A minibinder against a DUF7832 domain-containing protein

The target, a DUF7832 domain-containing protein from Flavobacteriaceae, had this sequence: MFGKLFNKKKKELKEVDESFVFDKAKYHFDSINEAELDEEQAYVHTGLFFAWVIKNDLYSEFLLEESNDEIEKTKSEQISPSELYMNWDGVLIGELLNKIGFNFAMDYFEFDNGEYVNDYEETLSSEDDPDIFRVRNNWENYHKIAKIIDNRFEKWNKNWC

The starting design, a helical binder of 84 residues, had this sequence: MTPKEIYREFKEKVRNAKSDEEILEIHNETLEKMKSQKPDAETAAFVFKVIRGGIAMVDDPEKELEIAEEGFRILRAIREELKQ

Predicted starting complex, target first:
């Protein structure tokens, strides 16, 4: 009815806020340590999203200049899906994203407003352990969540056009 | 000192820091040392590593924002010099 057309003129892609922190692995270490989980779990949920960003060319020119080899290894699945994110000290910050990637992450990934964590948990968590810190860092799990992200991105992209 | 040596010193100091206030001080001191370097691609790369390292370590969102804003202001200035 109104929603799609109603917001068309008001929603423009915002300029990248390079200083905006979407997530840090440090945020999760206390929970992971209390649960006696693998420290890698602090990186996996965001690392899988970041691998999707890499595969869809939604990263910034700065990241390309710094990490071209690792970007290519991620795209060809020669390293684990979260490895580049872990090599970046587990900090997902606006400077790593191009304009489309930044705006999509603000709407979809950002914890307070986005659905990514819910989709991640529904797709990859078991019913017995329904949290985001028990997911293996592998390409099988990447491809499961990537299908969900692809669908979200397609719908999101249509709403801007 | 080289940008790489400055960055290694930063990592050691930050690992031993006892508070976010100390991390911010170390970050700002490190950026001043980087500003004294030749504004080349190597220096830009290590400034970016310093910014990332500082953001990764602090808990306080106000200090996190200060690290990011100050660090990226300096990085942008270096990259602009590279274009010339």
């Amino acid at each position: 009815m109104f929603g799609k057309l109603f917001n068309k003129k008001k929603k423009e892609l915002k300029e990248v806020d390079e200083s905006f922190v979407f997530d840090k692995a440090k945020y999760h270490f206390d929970s992971i340590n209390e649960a006696e989980l693998d420290e890698e779990q602090a990186y996996v949920h965001t690392g899988l999203f970041f691998a999707w960003v890499i595969k869809n060319d939604l990263y910034s020119e700065f990241l390309l200049e710094e990490s071209n080899d690792e970007i290519e290894k991620t795209k060809s699945e020669q390293i684990s899906p979260s490895e580049l994110y872990m090599n970046w000290d587990g900090v997902l910050i606006g400077e790593l994203l191009n304009k489309i990637g930044f705006n999509f992450a603000m709407d979809y990934f950002e914890f307070d407003n986005g659905e990514y964590v819910n989709d991640y948990e529904e797709t990859l968590s078991s019913e017995d352990d329904p949290d985001i810190f028990r997911v293996r860092n592998n390409w099988e799990n990447y491809h499961k969540i990537a299908k969900i992200i692809d669908n979200r991105f397609e719908k999101w992209n249509k709403n801007w056009c | 000192m080289t940008p790489k040596e400055i960055y290694r010193e930063f990592k050691e100091k930050v690992r031993n820091a006892k508070s976010d206030e100390e991390i911010l001080e170390i970050h700002n001191e490190t950026l001043e040392k980087m500003k004294s370097q030749k504004p080349d691609a190597e220096t830009a790369a290590f400034v970016f590593k310093v910014i990332r390292g500082g953001i990764a370590m602090v808990d306080d969102p106000e200090k996190e924002l200060e690290i990011a804003e100050e660090g990226f202001r300096i990085l942008r200035a270096i990259r602009e010099e590279l274009k010339q």

The site on the target took in loop residues Glu18, Ser19, Val21 and Asp89, strand residues Lys24, Val91 and Ile93, and helical residues Lys26, Tyr27, Phe62, Glu65, Glu66, Asn87, Trp88, Glu95 and Leu96. All structures and changes in binding described here were computed, and none was measured.

At each step, a script made several mutations in the template, meaning the best design so far. The first template was the starting design, which could not be placed reliably on the target.

Step 1. Scoring of p.Ala45Lys/p.Glu62Ala/p.Ala77Ile placed its predicted binding about level with the template's. The binder gained a positive charge in helix 3, while its helix 4 lost an acid and gained a branched hydrophobic side chain. Neither version settled into a dependable position on the target, so there were no contacts to compare. The template stayed as it was.

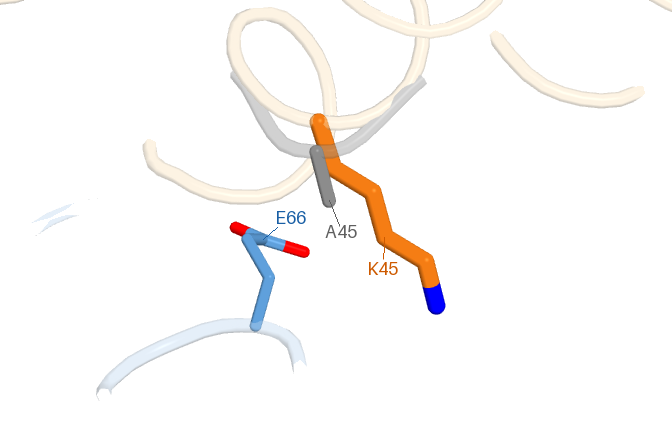
The binder's p.Ala45Lys is shown with target Glu66, with the old side chain in gray, the new one in orange and target residues in blue, as in all close-ups. Here and below, any dashes link polar atoms that lie close in one sampled model; the description keeps to bonds found in a majority of the models.

Step 2. Carrying p.Val58Gly/p.Glu69Lys, the binder was predicted to bind worse than the template. Glycine removed the side chain from a position in the loop between helices 3 and 4, and lysine reversed a charge in helix 4. Glycine can loosen a loop, but with the placement of both designs uncertain, no contact could explain the decline. The mutations were dropped.

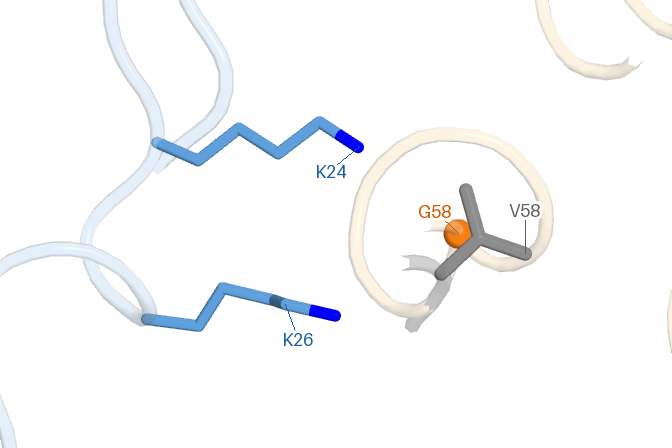
The binder's p.Val58Gly is shown with target Lys24 and Lys26.

Step 3. The pair p.Ala56Leu/p.Glu64Met was predicted to be unfavorable for binding. It enlarged a small residue near the end of the binder's helix 3 and exchanged an acid in helix 4 for a nonpolar chain. The added hydrophobic surface brought no well-defined complex, leaving the cause unclear. The starting design remained the template.

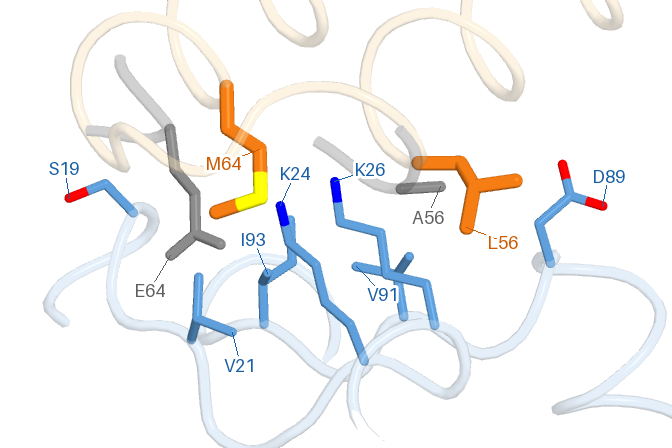
The binder's p.Ala56Leu/p.Glu64Met is shown with target residues including Val21, Lys24, Lys26 and Val91.

Step 4. With p.Ala41Lys/p.Arg79Gln, binding was expected to increase relative to the template. The binder now took up a definite position on the target, though the new residues contributed little to the interface. Its Lys41, in helix 3, had no lasting contact, and its Gln79, in helix 4, only grazed target Phe62. The redistribution of positive charge may have helped, but these contacts did not explain the gain. This variant became the template.

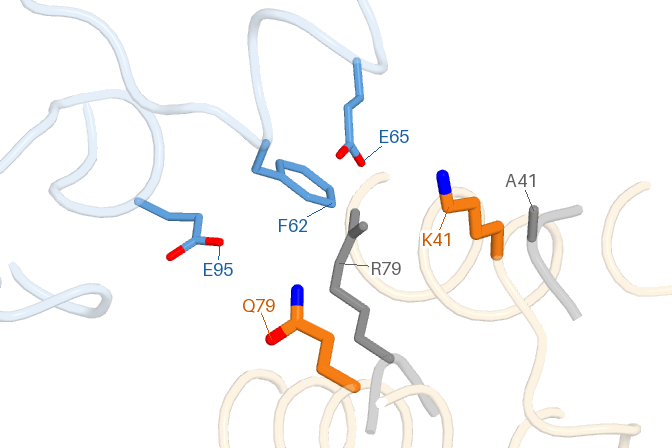
The binder's p.Ala41Lys/p.Arg79Gln is shown with target Phe62, Glu65 and Glu95.

Step 5. Predicted engagement of the target by the p.Val58Leu/p.Glu64Leu/p.Phe72Tyr variant waned sharply. In the template, the backbone of binder Val58 hydrogen-bonded to target Lys24. Binder Glu64 formed a salt bridge with that same lysine, hydrogen-bonded to target Tyr27 and rested against target Val21. Binder Phe72 lay against target Glu18, Ser19, Ile93 and Glu95. The variant had no reliable placement. Leucine could make neither of Glu64's polar interactions, a plausible reason for the loss, although the larger loop residue or the tyrosine hydroxyl could also have interfered. All three mutations were discarded.

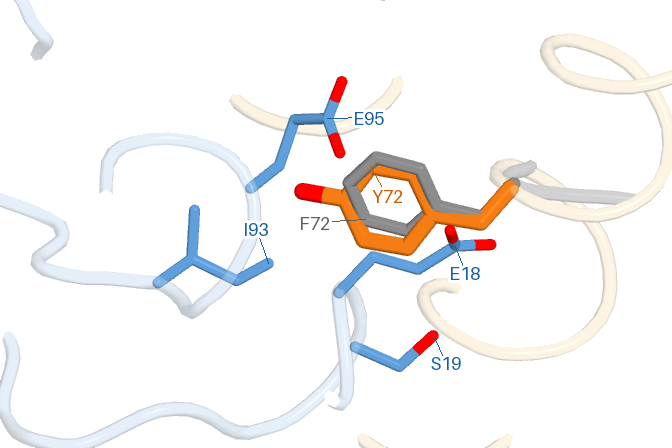
The binder's p.Phe72Tyr is shown with target Glu18, Ser19, Ile93 and Glu95, with the variant laid onto the template's pose.

Step 6. Modelled next was p.Ala45Arg/p.Phe48His, and it appeared to enhance predicted binding. Both positions lay in the binder's helix 3. Ala45 had hardly reached target Glu66, whereas the long, positive arginine leaned on it and formed a salt bridge. Binder Phe48 had touched target Phe62, Trp88, Glu95 and Leu96; histidine kept only Phe62 and Glu95 but added a hydrogen bond to the latter.

Nearby, binder Arg52 gained a salt bridge with target Glu95 and a hydrogen bond to the backbone of target Val91. Binder Ile55 shifted from target Val91 to Ile93, which binder Phe72 no longer touched. Polar partners seemed to suit this acidic part of the site, and both mutations were carried forward.

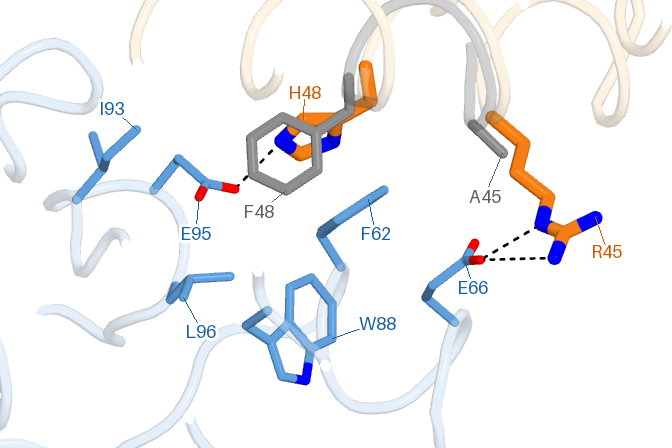
The binder's p.Ala45Arg/p.Phe48His is shown with target residues including Phe62, Glu66, Trp88 and Glu95.

Step 7. Scoring of p.His48Met/p.Arg52Glu/p.Ile55Tyr put its predicted binding far below the template's. These mutations ran along the contact face of the binder's helix 3, and the variant could no longer be positioned with confidence. Methionine could not reproduce His48's hydrogen bond to target Glu95. Binder Arg52 had paired with that acid, lain against target Trp88 and Leu96, and hydrogen-bonded to the backbones of target Trp88 and Val91, so a glutamate there probably brought repulsion. Tyrosine may also have crowded the place where binder Ile55 met target Ile93. The template was retained.

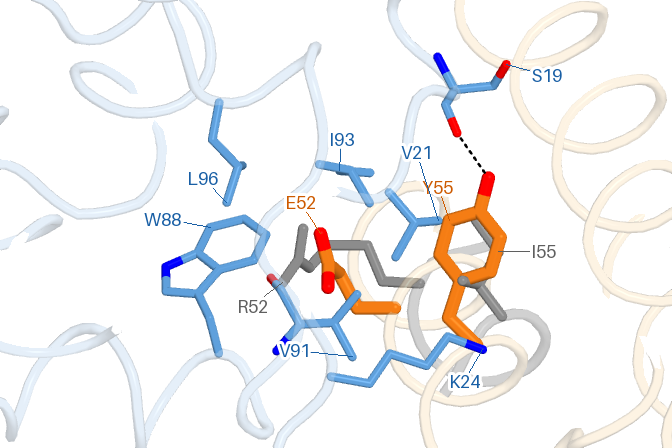
The binder's p.Arg52Glu/p.Ile55Tyr is shown with target residues including Val21, Trp88, Val91 and Ile93.

Step 8. Carrying p.Arg45Leu/p.Ile55Val/p.Ala56Leu, the binder was expected to bind much worse than the template. Leucine at binder position 45 removed the charge that had paired with target Glu66, and valine at 55 shortened the side chain touching target Ile93. The backbones of binder Ile55 and Ala56 had hydrogen-bonded to target Lys24 and Lys26, respectively. Such bonds need a close approach, which a bulky Leu56 may have hindered. With no trustworthy complex for the variant, these possibilities could not be separated, and none of the mutations was kept.

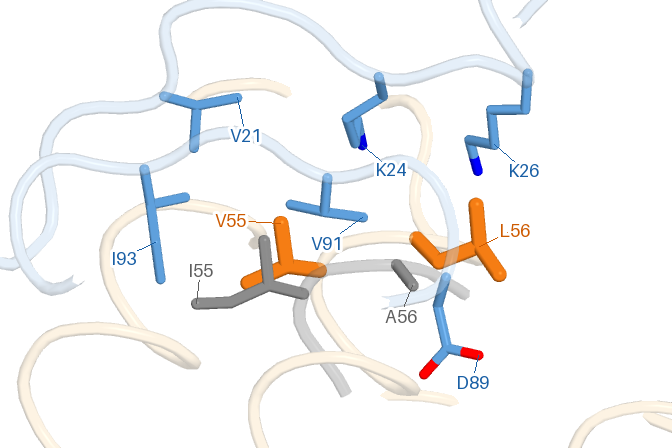
The binder's p.Ile55Val/p.Ala56Leu is shown with target residues including Lys24, Lys26, Val91 and Ile93.

Step 9. The pair p.Arg45Phe/p.Arg52Trp was predicted to be strongly unfavorable for binding. The two binder arginines had formed salt bridges with target Glu66 and Glu95, respectively, and the variant lacked a defined position. Tryptophan might have seemed a good neighbor for target Trp88 and Leu96, but aromatic rings supply neither arginine's charge nor its flexible reach. Losing those properties probably mattered more than any added nonpolar surface. Both arginines stayed in the template.

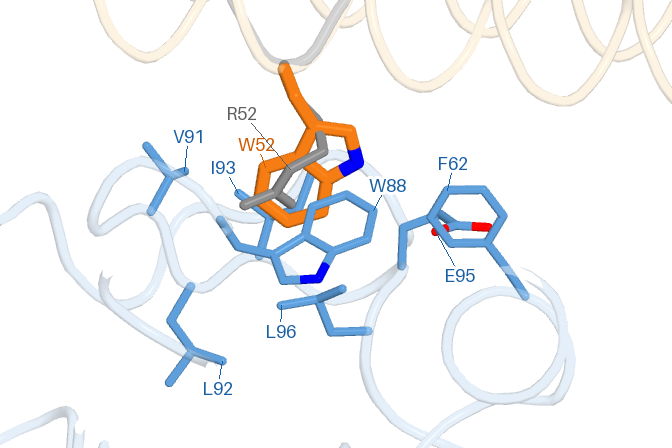
The binder's p.Arg52Trp is shown with target residues including Trp88, Val91, Glu95 and Leu96.

Step 10. With p.Thr2Ser/p.His48Phe, binding was expected to decrease relative to the template. Binder position 2 had no stable contact in either form, so this came close to testing position 48 alone. Phenylalanine regained target Trp88 and Leu96 but gave up the hydrogen bond to target Glu95. Binder Arg52 lost its salt bridge and both hydrogen bonds to the target backbone. New nonpolar contacts, from binder Ile55, Phe72 and Leu75 to target Val91, Ile93 and Phe62 respectively, apparently did not compensate. The comparison suggested that a polar ring suited position 48 better, and the template kept Thr2 and His48.

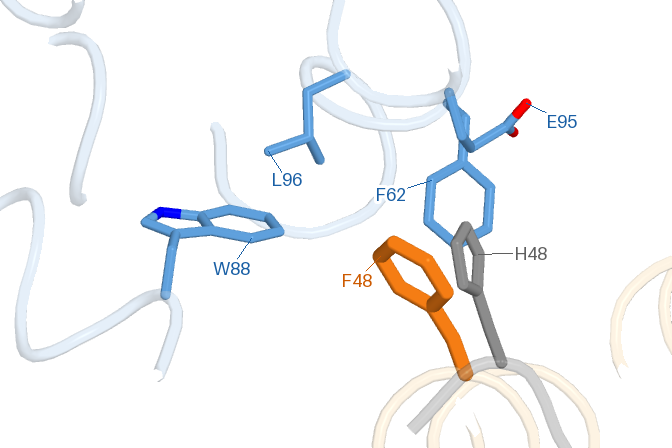
The binder's p.His48Phe is shown with target Phe62, Trp88, Glu95 and Leu96.

Step 11. Modelled engagement of the target by the p.His48Arg/p.Ile55Lys/p.Ala68Pro variant fell steeply. Arginine could in principle have paired with target Glu95, but it was much longer than the histidine it replaced. Lysine at binder position 55 put a charge where isoleucine had met hydrophobic target Ile93, close to positive target Lys24. Proline replaced binder Ala68, which had sat against target Ser19, and risked kinking helix 4. Any of these could have explained why the variant had no credible placement. The template was unchanged.

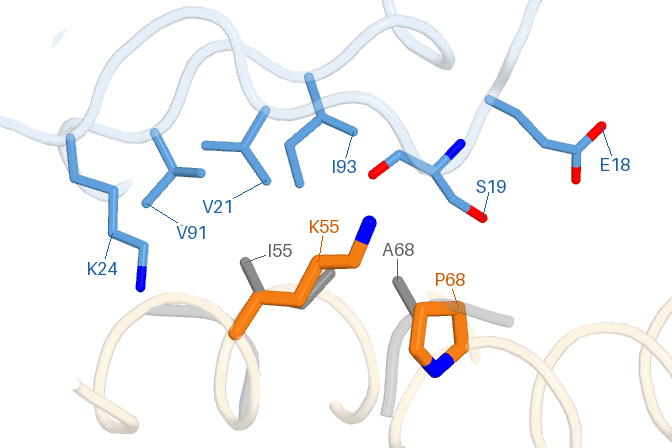
The binder's p.Ile55Lys/p.Ala68Pro is shown with target residues including Ser19, Lys24 and Ile93, with the variant laid onto the template's pose.

Step 12. The model next considered p.Lys38Pro/p.Val47Ala, which appeared to strengthen predicted binding. Neither binder position held a persistent contact with the target before or after, so the interface offered no explanation. Proline may have stiffened the loop leading into helix 3, and alanine, which favors helices more than valine does, may have steadied the helix itself. Both mutations entered the template.

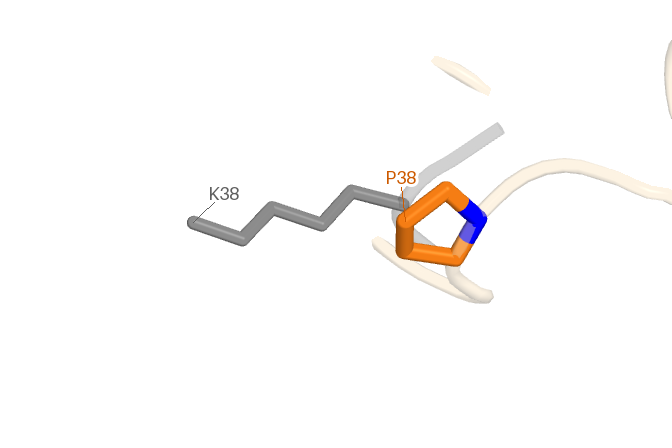
The binder's p.Lys38Pro is shown, with no target residue close enough to be drawn.

Step 13. Scoring of p.Lys4Glu/p.Met57Thr/p.Phe72Ile placed its predicted binding far above the template's. Binder position 4, in helix 1, stayed out of the interface. Binder Thr57 kept methionine's backbone hydrogen bond to target Lys26, and binder Ile72 met target Glu18, Ser19 and Glu95, as phenylalanine had.

The visible changes lay elsewhere. Binder Arg52 left its salt bridge with target Glu95 and its bonds to the target backbone, and instead lay against target Asp89 and paired with its charge. Binder Ile55 gained contact with target Val21. The smaller side chains at 57 and 72 may have let the helices seat differently, though no single mutation could be credited. All three were carried forward.

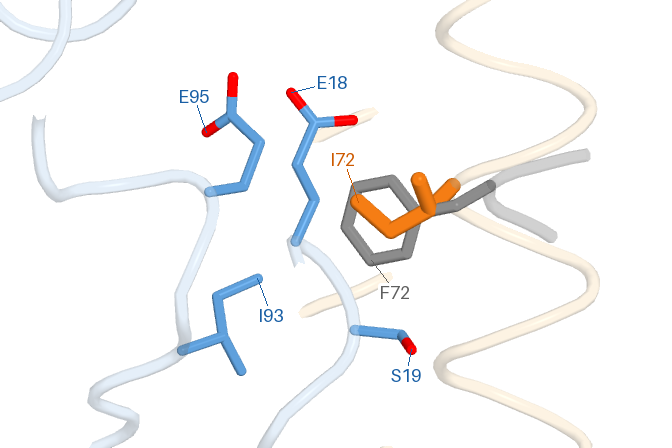
The binder's p.Phe72Ile is shown with target Glu18, Ser19, Ile93 and Glu95.

Step 14. Carrying p.Thr43Val/p.Leu65Lys/p.Arg76Asn, the binder was predicted to bind better than the template. Binder positions 43 and 65, in helices 3 and 4, made no sustained contact in either design. At binder position 76 in helix 4, arginine's salt bridge with target Glu18 gave way to a hydrogen bond from the shorter asparagine. Binder Arg52 also recovered its hydrogen bond to the backbone of target Trp88. A neutral donor thus seemed sufficient opposite target Glu18, although the source of the gain was not isolated. This variant became the template.

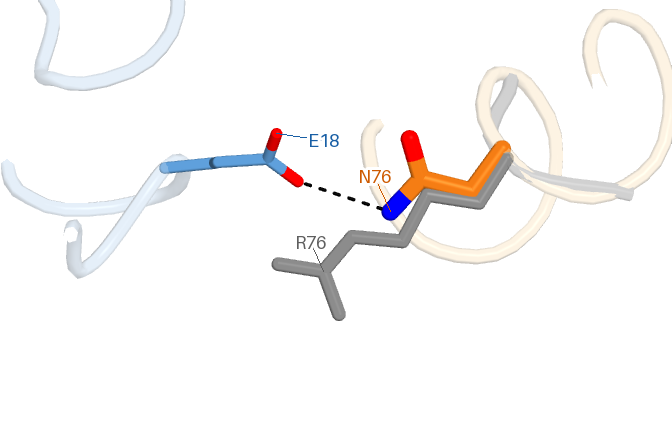
The binder's p.Arg76Asn is shown with target Glu18.

Step 15. The pair p.Arg52Met/p.Ile72Gln was predicted to be highly unfavorable for binding. Methionine kept much of binder Arg52's length but could form neither its salt bridge with target Asp89 nor its hydrogen bond to the backbone of target Trp88. Glutamine put a polar amide where binder Ile72 had nestled against target Glu18, Ser19 and Glu95. The complex again became uncertain, as it had in every variant that replaced Arg52, and both mutations were discarded.

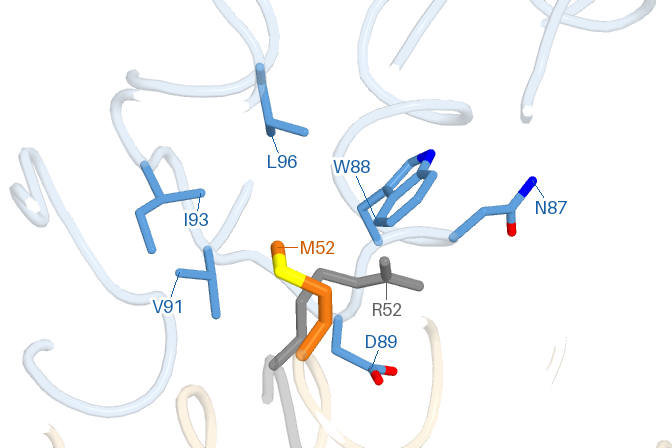
The binder's p.Arg52Met is shown with target residues including Trp88, Asp89 and Val91.

The best design overall came from step 14 and combined the mutations of steps 4, 6, 12, 13 and 14. It had a confidently modelled interface and was predicted to bind far better than the starting design.

Its sequence was: MTPEEIYREFKEKVRNAKSDEEILEIHNETLEKMKSQPPDKEVARFAHKVIRGGIATVDDPEKEKEIAEEGIRILNAIQEELKQ

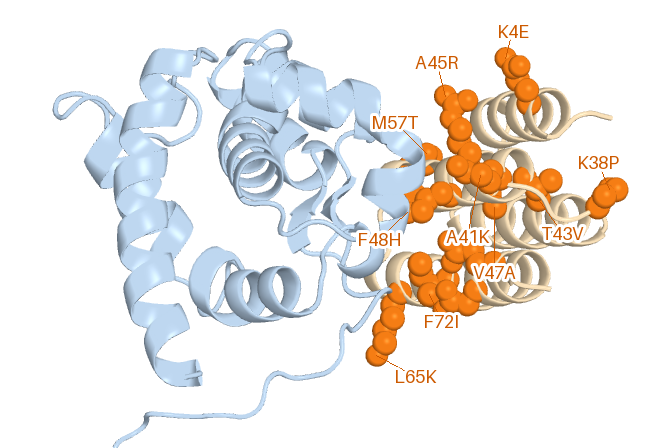
The whole final complex is shown with the target in pale blue, the binder in pale orange and the side chains that differ from the start as orange spheres.

The predictions favored a binder that met this target with helices 3 and 4 and the loop between them. On helix 3, they favored positive or hydrogen-bonding side chains facing the target's acids: Arg45 for Glu66, His48 for Glu95 and neighboring Phe62, and Arg52 for Asp89 and Trp88. A medium-sized hydrophobic residue, binder Ile55, suited target Val21 and Val91.

Around the loop, the favored design offered backbone hydrogen bonds from positions 55 and 58 to target Lys24, and from 57 to target Lys26. Acids complemented those lysines, with binder Asp59 pairing with target Lys26, and binder Glu64 with target Lys24 while also bonding to target Tyr27. Along helix 4, it had small Ala68 against target Ser19, nonpolar Ile72 and Leu75 against target Glu95, and the donor Asn76 opposite target Glu18.

The predictions disfavored variants that removed the charge at binder positions 45, 52 or 64, replaced His48 or Ile55, enlarged Ala56, put a polar group at 72 or introduced proline into helix 4. Since these mutations always came in combination, the individual warnings remained inferences. Taken together, the predictions favored matched charges and hydrogen bonds, with modest nonpolar side chains between them, over added hydrophobic bulk.